# Editing a minibinder against an Acidisoma DUF2141 protein

The target is a DUF2141 domain-containing protein from Acidisoma, and the binder is an 86-residue minibinder.

Target sequence: MMLSSKRAAKACFLGLLLAASGGFQAFAAQSGTACDAPGVSPTAPHLLMTVTNIRHSGGNITFTLYGDVPGKFLAHHGSIAIIRVPVTANSVEGCFALSGPGTYAVAIYDDANNNHRFDKTFVGLPAEDYGFSNNPRNLLAPPGFHAVAFPVTAAGAHITMALHPF

Starting binder: MEDEEKPLVWFMQESDDEGFMYMFYRKGGYFYFKIKDLDVMKIKAKYRFKSLKEFEEHLRKYFVDRGLMKEKNLQKLFRKIRRRLQ

Here is the predicted structure of the unmutated complex.
């Protein structure tokens, strides 16, 4: 049977592809920035985010973007981008321009203090409301990456997140 | 076989230099205060107290006396913990 040599070649080729995909995902090629940042590519997928259930006037909503590296979710310096949007209504919108399609996660919090000090970033403080992509039903425990992860295509995405009261 | 118990309250606190997740439990007649280091994603410390008084006194020393939280925010944390104990 002449198929055996051709199938072995295909198997070797597939094995090489698997090794390459695993290694490159570990380096987290994903990035993001504000959609209005200078130099944003016109073809960058846009992630539009609507935040609801805002209970405070003033301050800002902080959007924290995570890529497809589960071990970096909620880790210190584990985010790939952060934007802050002033609260002017009981609902606000934010936008990330993404490096490409893929799996992402978002955490949000209501920063009523508008603290610009880089050495003091407060997420989940007792006095601040917060939320996550996919609106996990139960926030009595910290959510895992898989509960909050969602896909974005080349066309972008639009998600809605509700703040949960502390 | 780590205990997957739900905390009464949890929150995160980050600065440029460090980040922690704080978790507070009531289990087996004791109060627990657990700290996760977010740089290495591992539990840094776990404290156990027999009484609510000892528990709240330790939280004040840890958070307010070290400048990690204002007293008004600590009182909000205490109210939430106490409400969840009911």
């Amino acid at each position: 049977m002449m198929l055996s040599s051709k199938r072995a070649a295909k198997a070797c080729f597939l094995g090489l592809l698997l090794a390459a995909s695993g290694g490159f995902q570990a380096f987290a090629a994903q990035s993001g920035t504000a959609c209005d940042a200078p130099g944003v590519s016109p073809t960058a997928p846009h992630l539009l985010m609507t935040v609801t259930n805002i209970r405070h006037s003033g301050g800002n909503i902080t959007f924290t973007l995570y890529g497809d590296v589960p071990g970096k979710f909620l880790a210190h310096h584990g985010s790939i981008a952060i934007i802050r949007v002033p609260v002017t209504a009981n609902s606000v919108e934010g936008c990330f321009a993404l490096s490409g399609p893929g799996t992402y996660a978002v955490a949000i919090y209501d920063d009523a203090n508008n603290n610009h000090r880089f050495d003091k970033t407060f997420v989940g403080l007792p006095a601040e409301d917060y939320g996550f992509s996919n609106n996990p039903r139960n926030l009595l425990a910290p959510p895992g990456f898989h509960a909050v992860a969602f896909p974005v295509t080349a066309a972008g995405a639009h998600i809605t997140m509700a703040l949960h009261p502390f | 076989m780590e205990d997957e118990e739900k905390p009464l309250v949890w929150f995160m606190q980050e600065s440029d230099d460090e980040g922690f997740m704080y978790m507070f439990y009531r289990k087996g007649g004791y109060f627990y205060f657990k700290i996760k280091d977010l740089d290495v994603m591992k539990i840094k410390a776990k404290y156990r107290f027999k009484s609510l008084k000892e528990f709240e006194e330790h939280l004040r020393k840890y958070f307010v006396d070290r400048g990690l939280m204002k007293e008004k925010n600590l009182q909000k944390l205490f109210r939430k913990i106490r409400r969840r104990l009911q």

The site consists mostly of target loops: L74 to H77, D119 to A127, L139 to P143, and the chain's end at F166. Target Y130 and F132 contribute from strands. The binder meets this surface mainly with its first strand, positions 7 to 15. All structures and binding changes here are a computational model's predictions, not laboratory observations.

## 1. Position 12

Problem: Is predicted binding better after M to F at position 12, or not?

Solution: Not. It's worse. Methionine rests against target L74, while phenylalanine also reaches target Y109 and V123. The added contacts don't explain the loss, though a flexible chain may fit here better than a rigid ring. M12 stays.

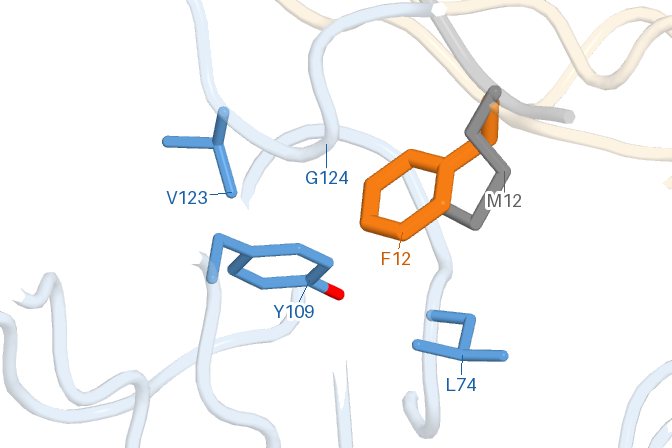
M to F at position 12, with the old side chain gray, the new one orange, and target L74, Y109 and V123 blue. Dashes in these pictures mark polar contacts in a single prediction; the text follows the consensus of the predictions, so the two can differ.

## 2. Positions 11, 14 and 38

Problem: Would F to Y at position 11, E to M at 14 and L to I at 38 together mature affinity?

Solution: No, predicted affinity erodes sharply, and the variant cannot be placed reliably on the target. Beforehand, binder F11 touches target P126, while binder E14 and the backbone of binder L38 hydrogen-bond to target H76. Any of the edits could be responsible, and none is kept.

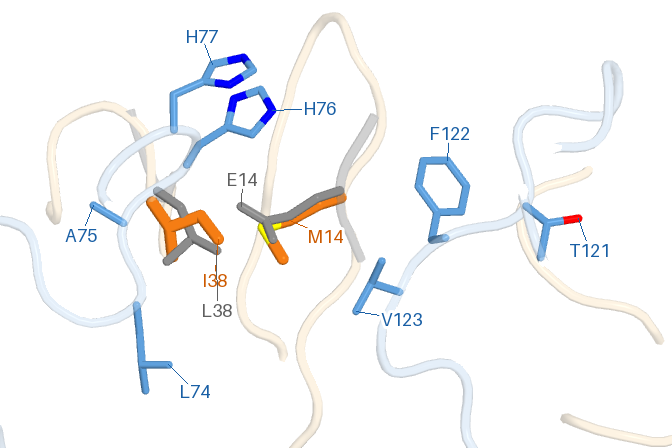
E to M at position 14 and L to I at 38, with target A75, H76 and H77.

## 3. Position 16

Problem: What's the likely effect of D to P at position 16?

Solution: Likely no real change in predicted binding. This loop residue hydrogen-bonds to target H76 and H77 through its backbone. Proline preserves those bonds and adds contact with target D119, without evident benefit. D16 stays.

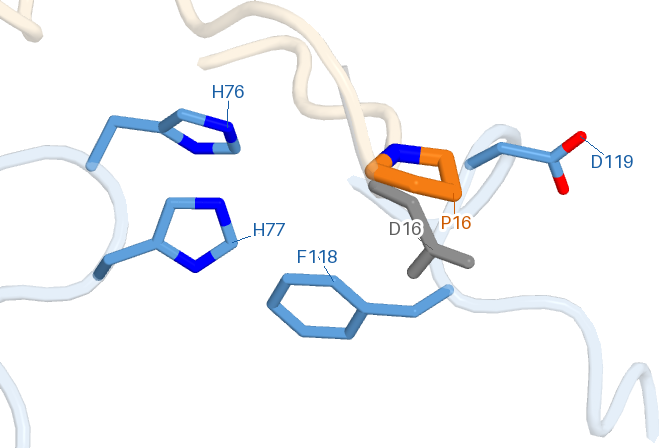
D to P at position 16, with target H76, H77 and D119.

## 4. Position 69

Problem: Is modelled binding better after M to F at position 69, or not?

Solution: Not better; about unchanged. The loop methionine lies against target P126, and phenylalanine extends to target L125 too. Either hydrophobic side chain seems adequate, and M69 remains.

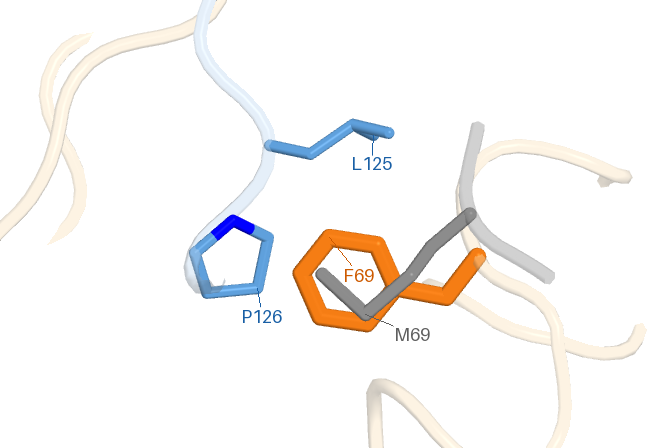
M to F at position 69, with target L125 and P126.

## 5. Position 16

Problem: Would D to Y at position 16 be considered an affinity-maturing edit?

Solution: No, predicted affinity stays flat. Tyrosine keeps the backbone bonds to target H76 and H77 and also leans on the latter. That extra surface apparently adds little, and the edit is dropped.

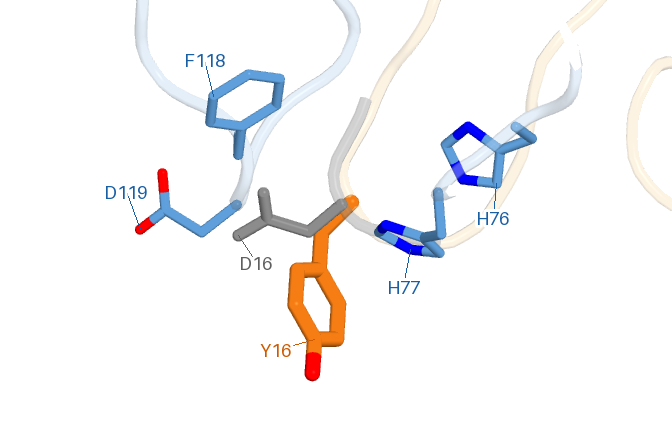
D to Y at position 16, with target H76, H77 and D119.

## 6. Position 7

Problem: What's the likely effect of P to Y at position 7?

Solution: A gain in binding is predicted. Proline, early in the first strand, touches target L140 and A141. Tyrosine also reaches target P142, as binder M23 now does. The broad ring plausibly covers this nonpolar loop better, outweighing the contacts lost by binder Q13 and M69. This variant becomes the best design so far.

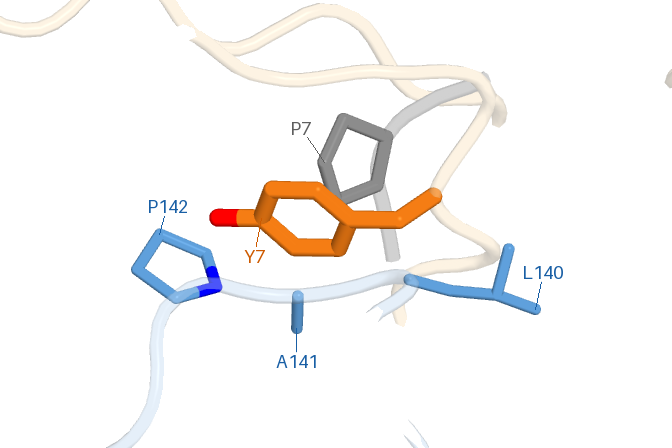
P to Y at position 7, with target L140, A141 and P142.

## 7. Positions 11, 41 and 76

Problem: Is predicted binding better after F to Y at position 11, M to L at 41 and K to I at 76, or not?

Solution: Not. It's far worse, and no trustworthy arrangement of the complex emerges. Before the edits, binder F11 meets target P126, binder M41 meets target A75, and binder K76 grazes target A127. Tyrosine at 11 also appears in variant 2, so its hydroxyl is a suspect, but it is never tested alone. The edits are discarded.

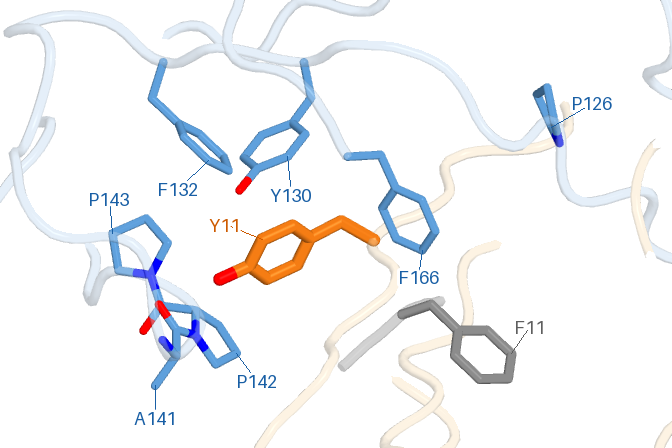
F to Y at position 11, with target P126, Y130 and F166.

## 8. Position 73

Problem: Would N to L at position 73 be considered an affinity-maturing edit?

Solution: No, computed affinity stays flat. This asparagine in the binder's second helix only brushes target F122 and L125. Leucine settles against target A127 instead, perhaps too small a surface to matter. It is not adopted.

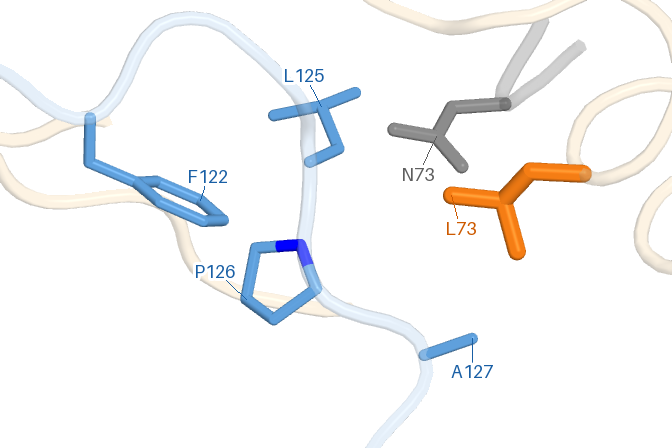
N to L at position 73, with target F122, L125 and A127.

## 9. Position 73

Problem: What's the likely effect of N to D at position 73?

Solution: Likely no real change in modelled binding. Aspartate trades faint contact with target F122 and L125 for faint contact with target P126, which binder M69 touches again. A charge seems tolerable at this fringe. The best design so far is unchanged.

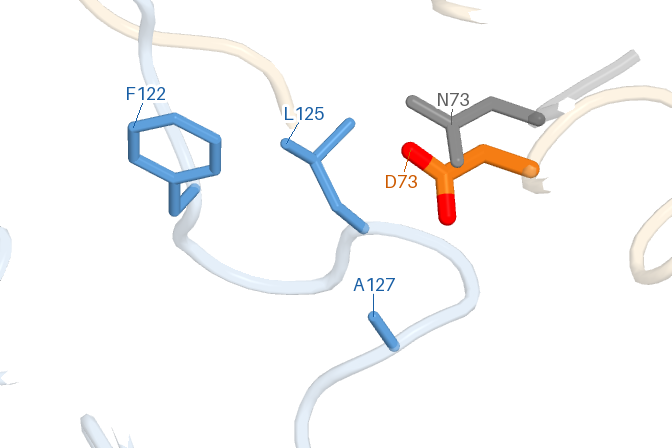
N to D at position 73, with target F122, L125 and A127.

## 10. Positions 7, 9 and 17

Problem: Is predicted binding better after Y to Q at position 7, V to I at 9 and D to Y at 17, or not?

Solution: Not. It's much worse. Glutamine gives up tyrosine's hold on target L140 to P142, and the binder shifts. Position 9 still meets target F166, and position 17 remains marginal. Losing the ring at 7 is a plausible cause, though not isolated here. Nothing carries forward.

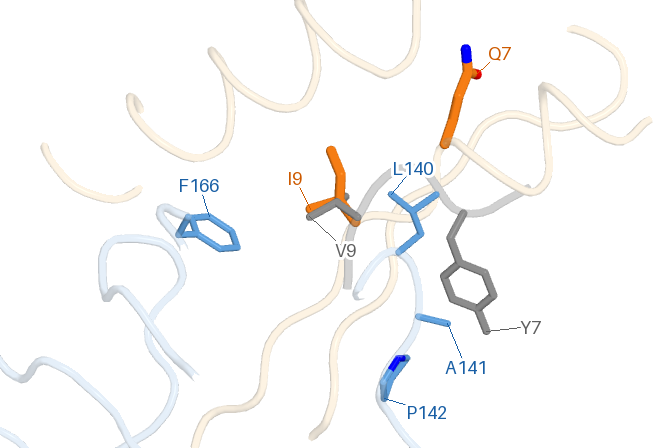
Y to Q at position 7 and V to I at 9, with target L140, A141, P142 and F166.

## 11. Position 16

Problem: Would D to Q at position 16 mature affinity?

Solution: No, expected affinity stays flat. The backbone bond to target H76 survives, while that to target H77 disappears. Neither the lost bond nor the negative charge appears essential. D16 is retained.

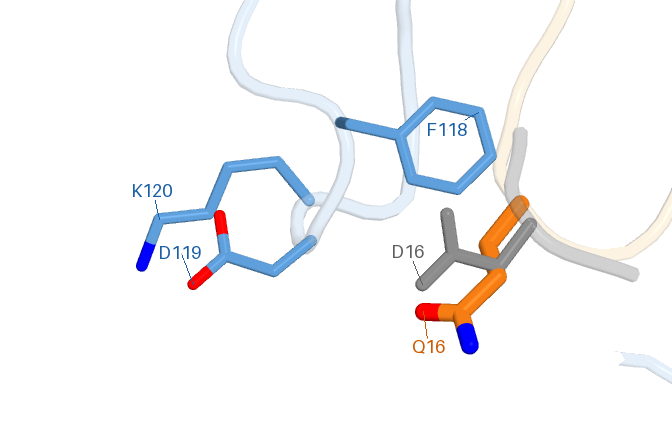
D to Q at position 16, with target F118, D119 and K120.

## 12. Positions 7, 39 and 68

Problem: What's the likely effect of Y to V at position 7, D to F at 39 and L to Y at 68?

Solution: Likely a large loss in predicted binding. Valine touches target L140 and A141 but falls short of P142. Position 39 still meets target H76, and binder Y68 gains target F122. Binder D16 and E18 lose backbone bonds to target H77 and H76, respectively. Both the smaller residue at 7 and the lost bonds may contribute. The variant is set aside.

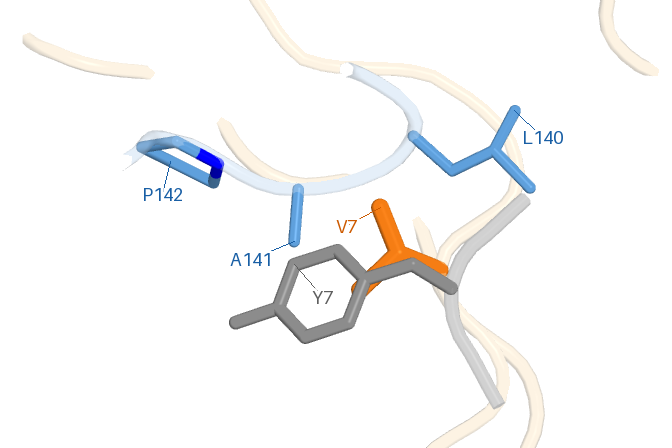
Y to V at position 7, with target L140, A141 and P142.

## 13. Position 16

Problem: Is computed binding better after D to N at position 16, or not?

Solution: Not better; essentially unchanged. Asparagine makes no lasting target contact, and binder S15 and E18 lose their backbone bonds to target H76. A new hydrogen bond from binder D39 to that histidine may compensate. D16 stays.

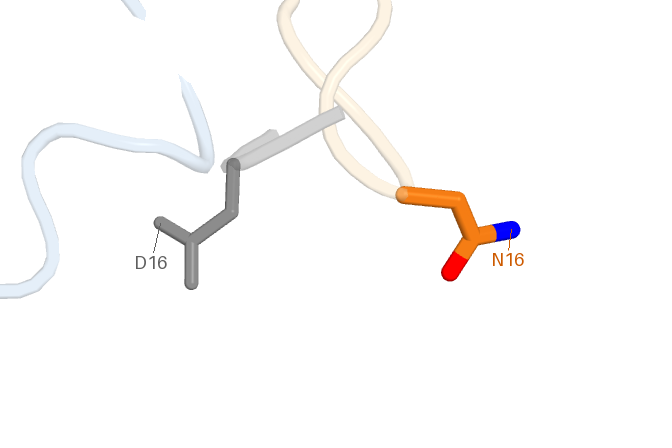
D to N at position 16, with the old binder overlaid on the new pose and no target residue near enough to draw.

## 14. Positions 10, 12 and 18

Problem: Would W to N at position 10, M to H at 12 and E to L at 18 together mature affinity?

Solution: No, they severely erode predicted affinity, leaving the binder's placement uncertain. In the best design so far, W10 nestles against target F132 and A141 to P143. Binder M12 touches target L74, and binder E18 bonds to target H76 through its backbone. Polar residues at 10 and 12 probably suit those nonpolar surfaces poorly, but the effects cannot be separated. None is kept.

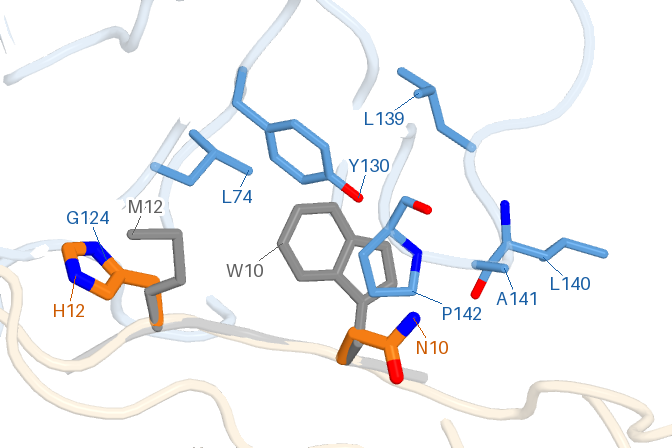
W to N at position 10 and M to H at 12, overlaid on the earlier design's pose, with target L74, Y130 and L139 to P142.

## 15. Position 7

Problem: What's the likely effect of Y to E at position 7?

Solution: Likely a loss in modelled binding. Glutamate loses contact with target L140, A141 and P142, and binder M23 also leaves target P142. This lone edit supports the inference that the nonpolar loop prefers a ring to a charged chain. Y7 stays.

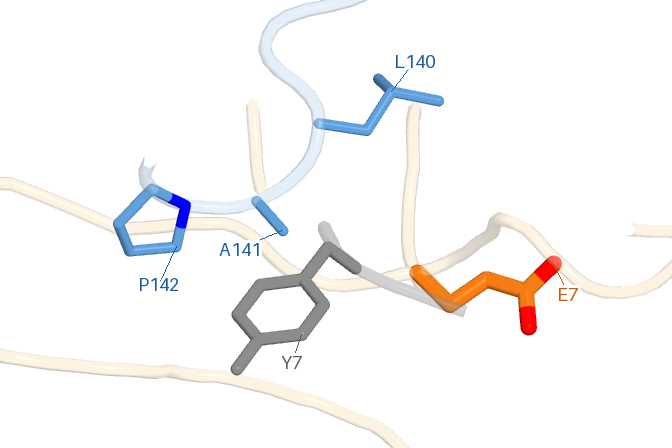
Y to E at position 7, with target L140, A141 and P142.

## 16. Positions 15, 73 and 84

Problem: Is predicted binding better after S to N at position 15, N to D at 73 and R to N at 84, or not?

Solution: Better, yes. Binder N15 keeps serine's backbone bond to target H76 and adds contact with target K120 and F122. Binder Q13 and E18 also meet target F122, and binder E14 pairs backbones with target V123. Position 73 remains peripheral, while position 84 loosens its contact with target L140.

The edit at 73 is neutral alone, so the longer side chain at 15 is a reasonable but unproven explanation. All three edits enter the best design so far.

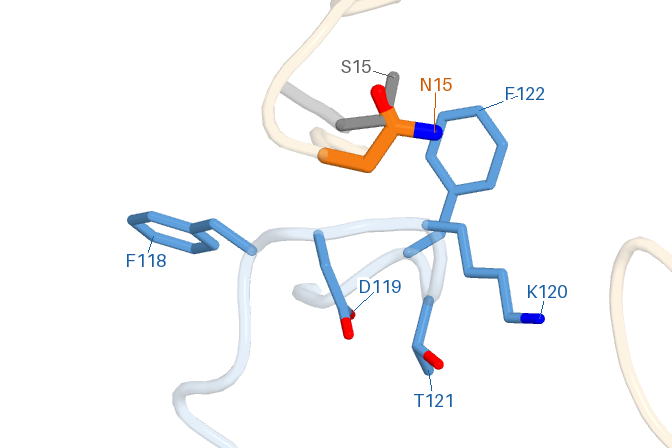
S to N at position 15, with target K120, T121 and F122.

## 17. Positions 13, 20 and 73

Problem: Would Q to I at position 13, F to Y at 20 and D to N at 73 together mature affinity?

Solution: No, predicted affinity stays flat. Position 13 still touches target F122, but binder positions 15, 18 and 20 no longer do, and binder E14 loses its bond to target V123. Position 73 still only skims the target. New contact between binder F11 and target L125 may compensate, or the lost contacts may matter less than variant 16 suggests. The edits are not adopted.

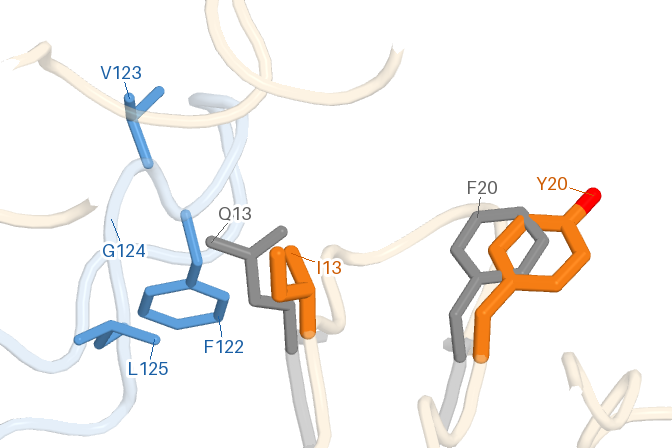
Q to I at position 13 and F to Y at 20, with target F122, V123 and L125.

## 18. Position 10

Problem: What's the likely effect of W to R at position 10?

Solution: A large loss in binding is predicted, with no dependable placement of the binder. Tryptophan lies against target Y130, F132 and L140 to P143, and hydrogen-bonds to the backbone of target L139 and A141. Arginine can donate hydrogen bonds too, but its charged, flexible chain presumably cannot replace the broad ring on this hydrophobic surface. W10 stays.

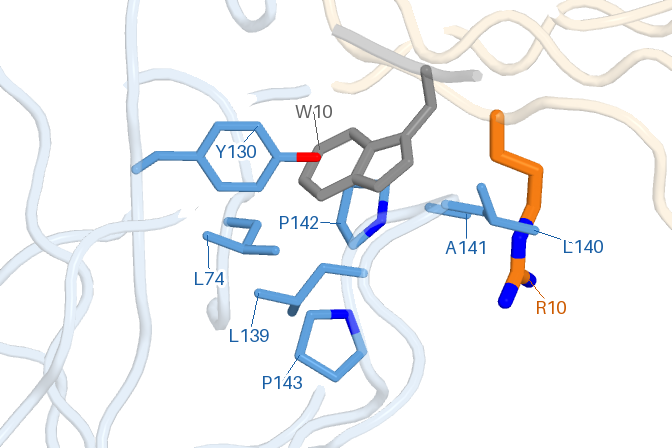
W to R at position 10, with target Y130 and L139 to P143.

## What the predictions favor

The best design overall is variant 16, predicted to bind far better than the start. It carries P to Y at position 7, S to N at 15, N to D at 73 and R to N at 84.

Final binder: MEDEEKYLVWFMQENDDEGFMYMFYRKGGYFYFKIKDLDVMKIKAKYRFKSLKEFEEHLRKYFVDRGLMKEKDLQKLFRKIRRNLQ

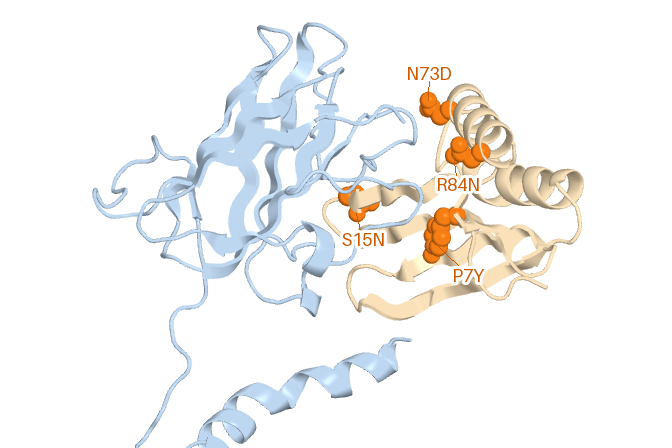
The whole final complex, with the target pale blue, the binder pale orange and side chains that differ from the start as orange spheres.

The predictions favor a first strand that presents rings to the target's nonpolar L139 to P143 loop. Tryptophan at binder position 10 and tyrosine at 7 have the clearest support. Methionine is preferred over phenylalanine at 12, beside target L74. Phenylalanine at 11, against target P126, and asparagine at 15, near target K120 and F122, are favored only on evidence from combined edits.

Around target H76 and H77, the binder's hydrogen bonds come largely from its backbone, and position 16 accepts varied side chains without predicted gain. Binder positions 69 and 73 also tolerate the replacements tried, so extra contact alone is a poor guide. The predictions favor keeping positions 7 and 10 large and aromatic, avoiding charge at either, and treating a hydroxyl at 11 with caution.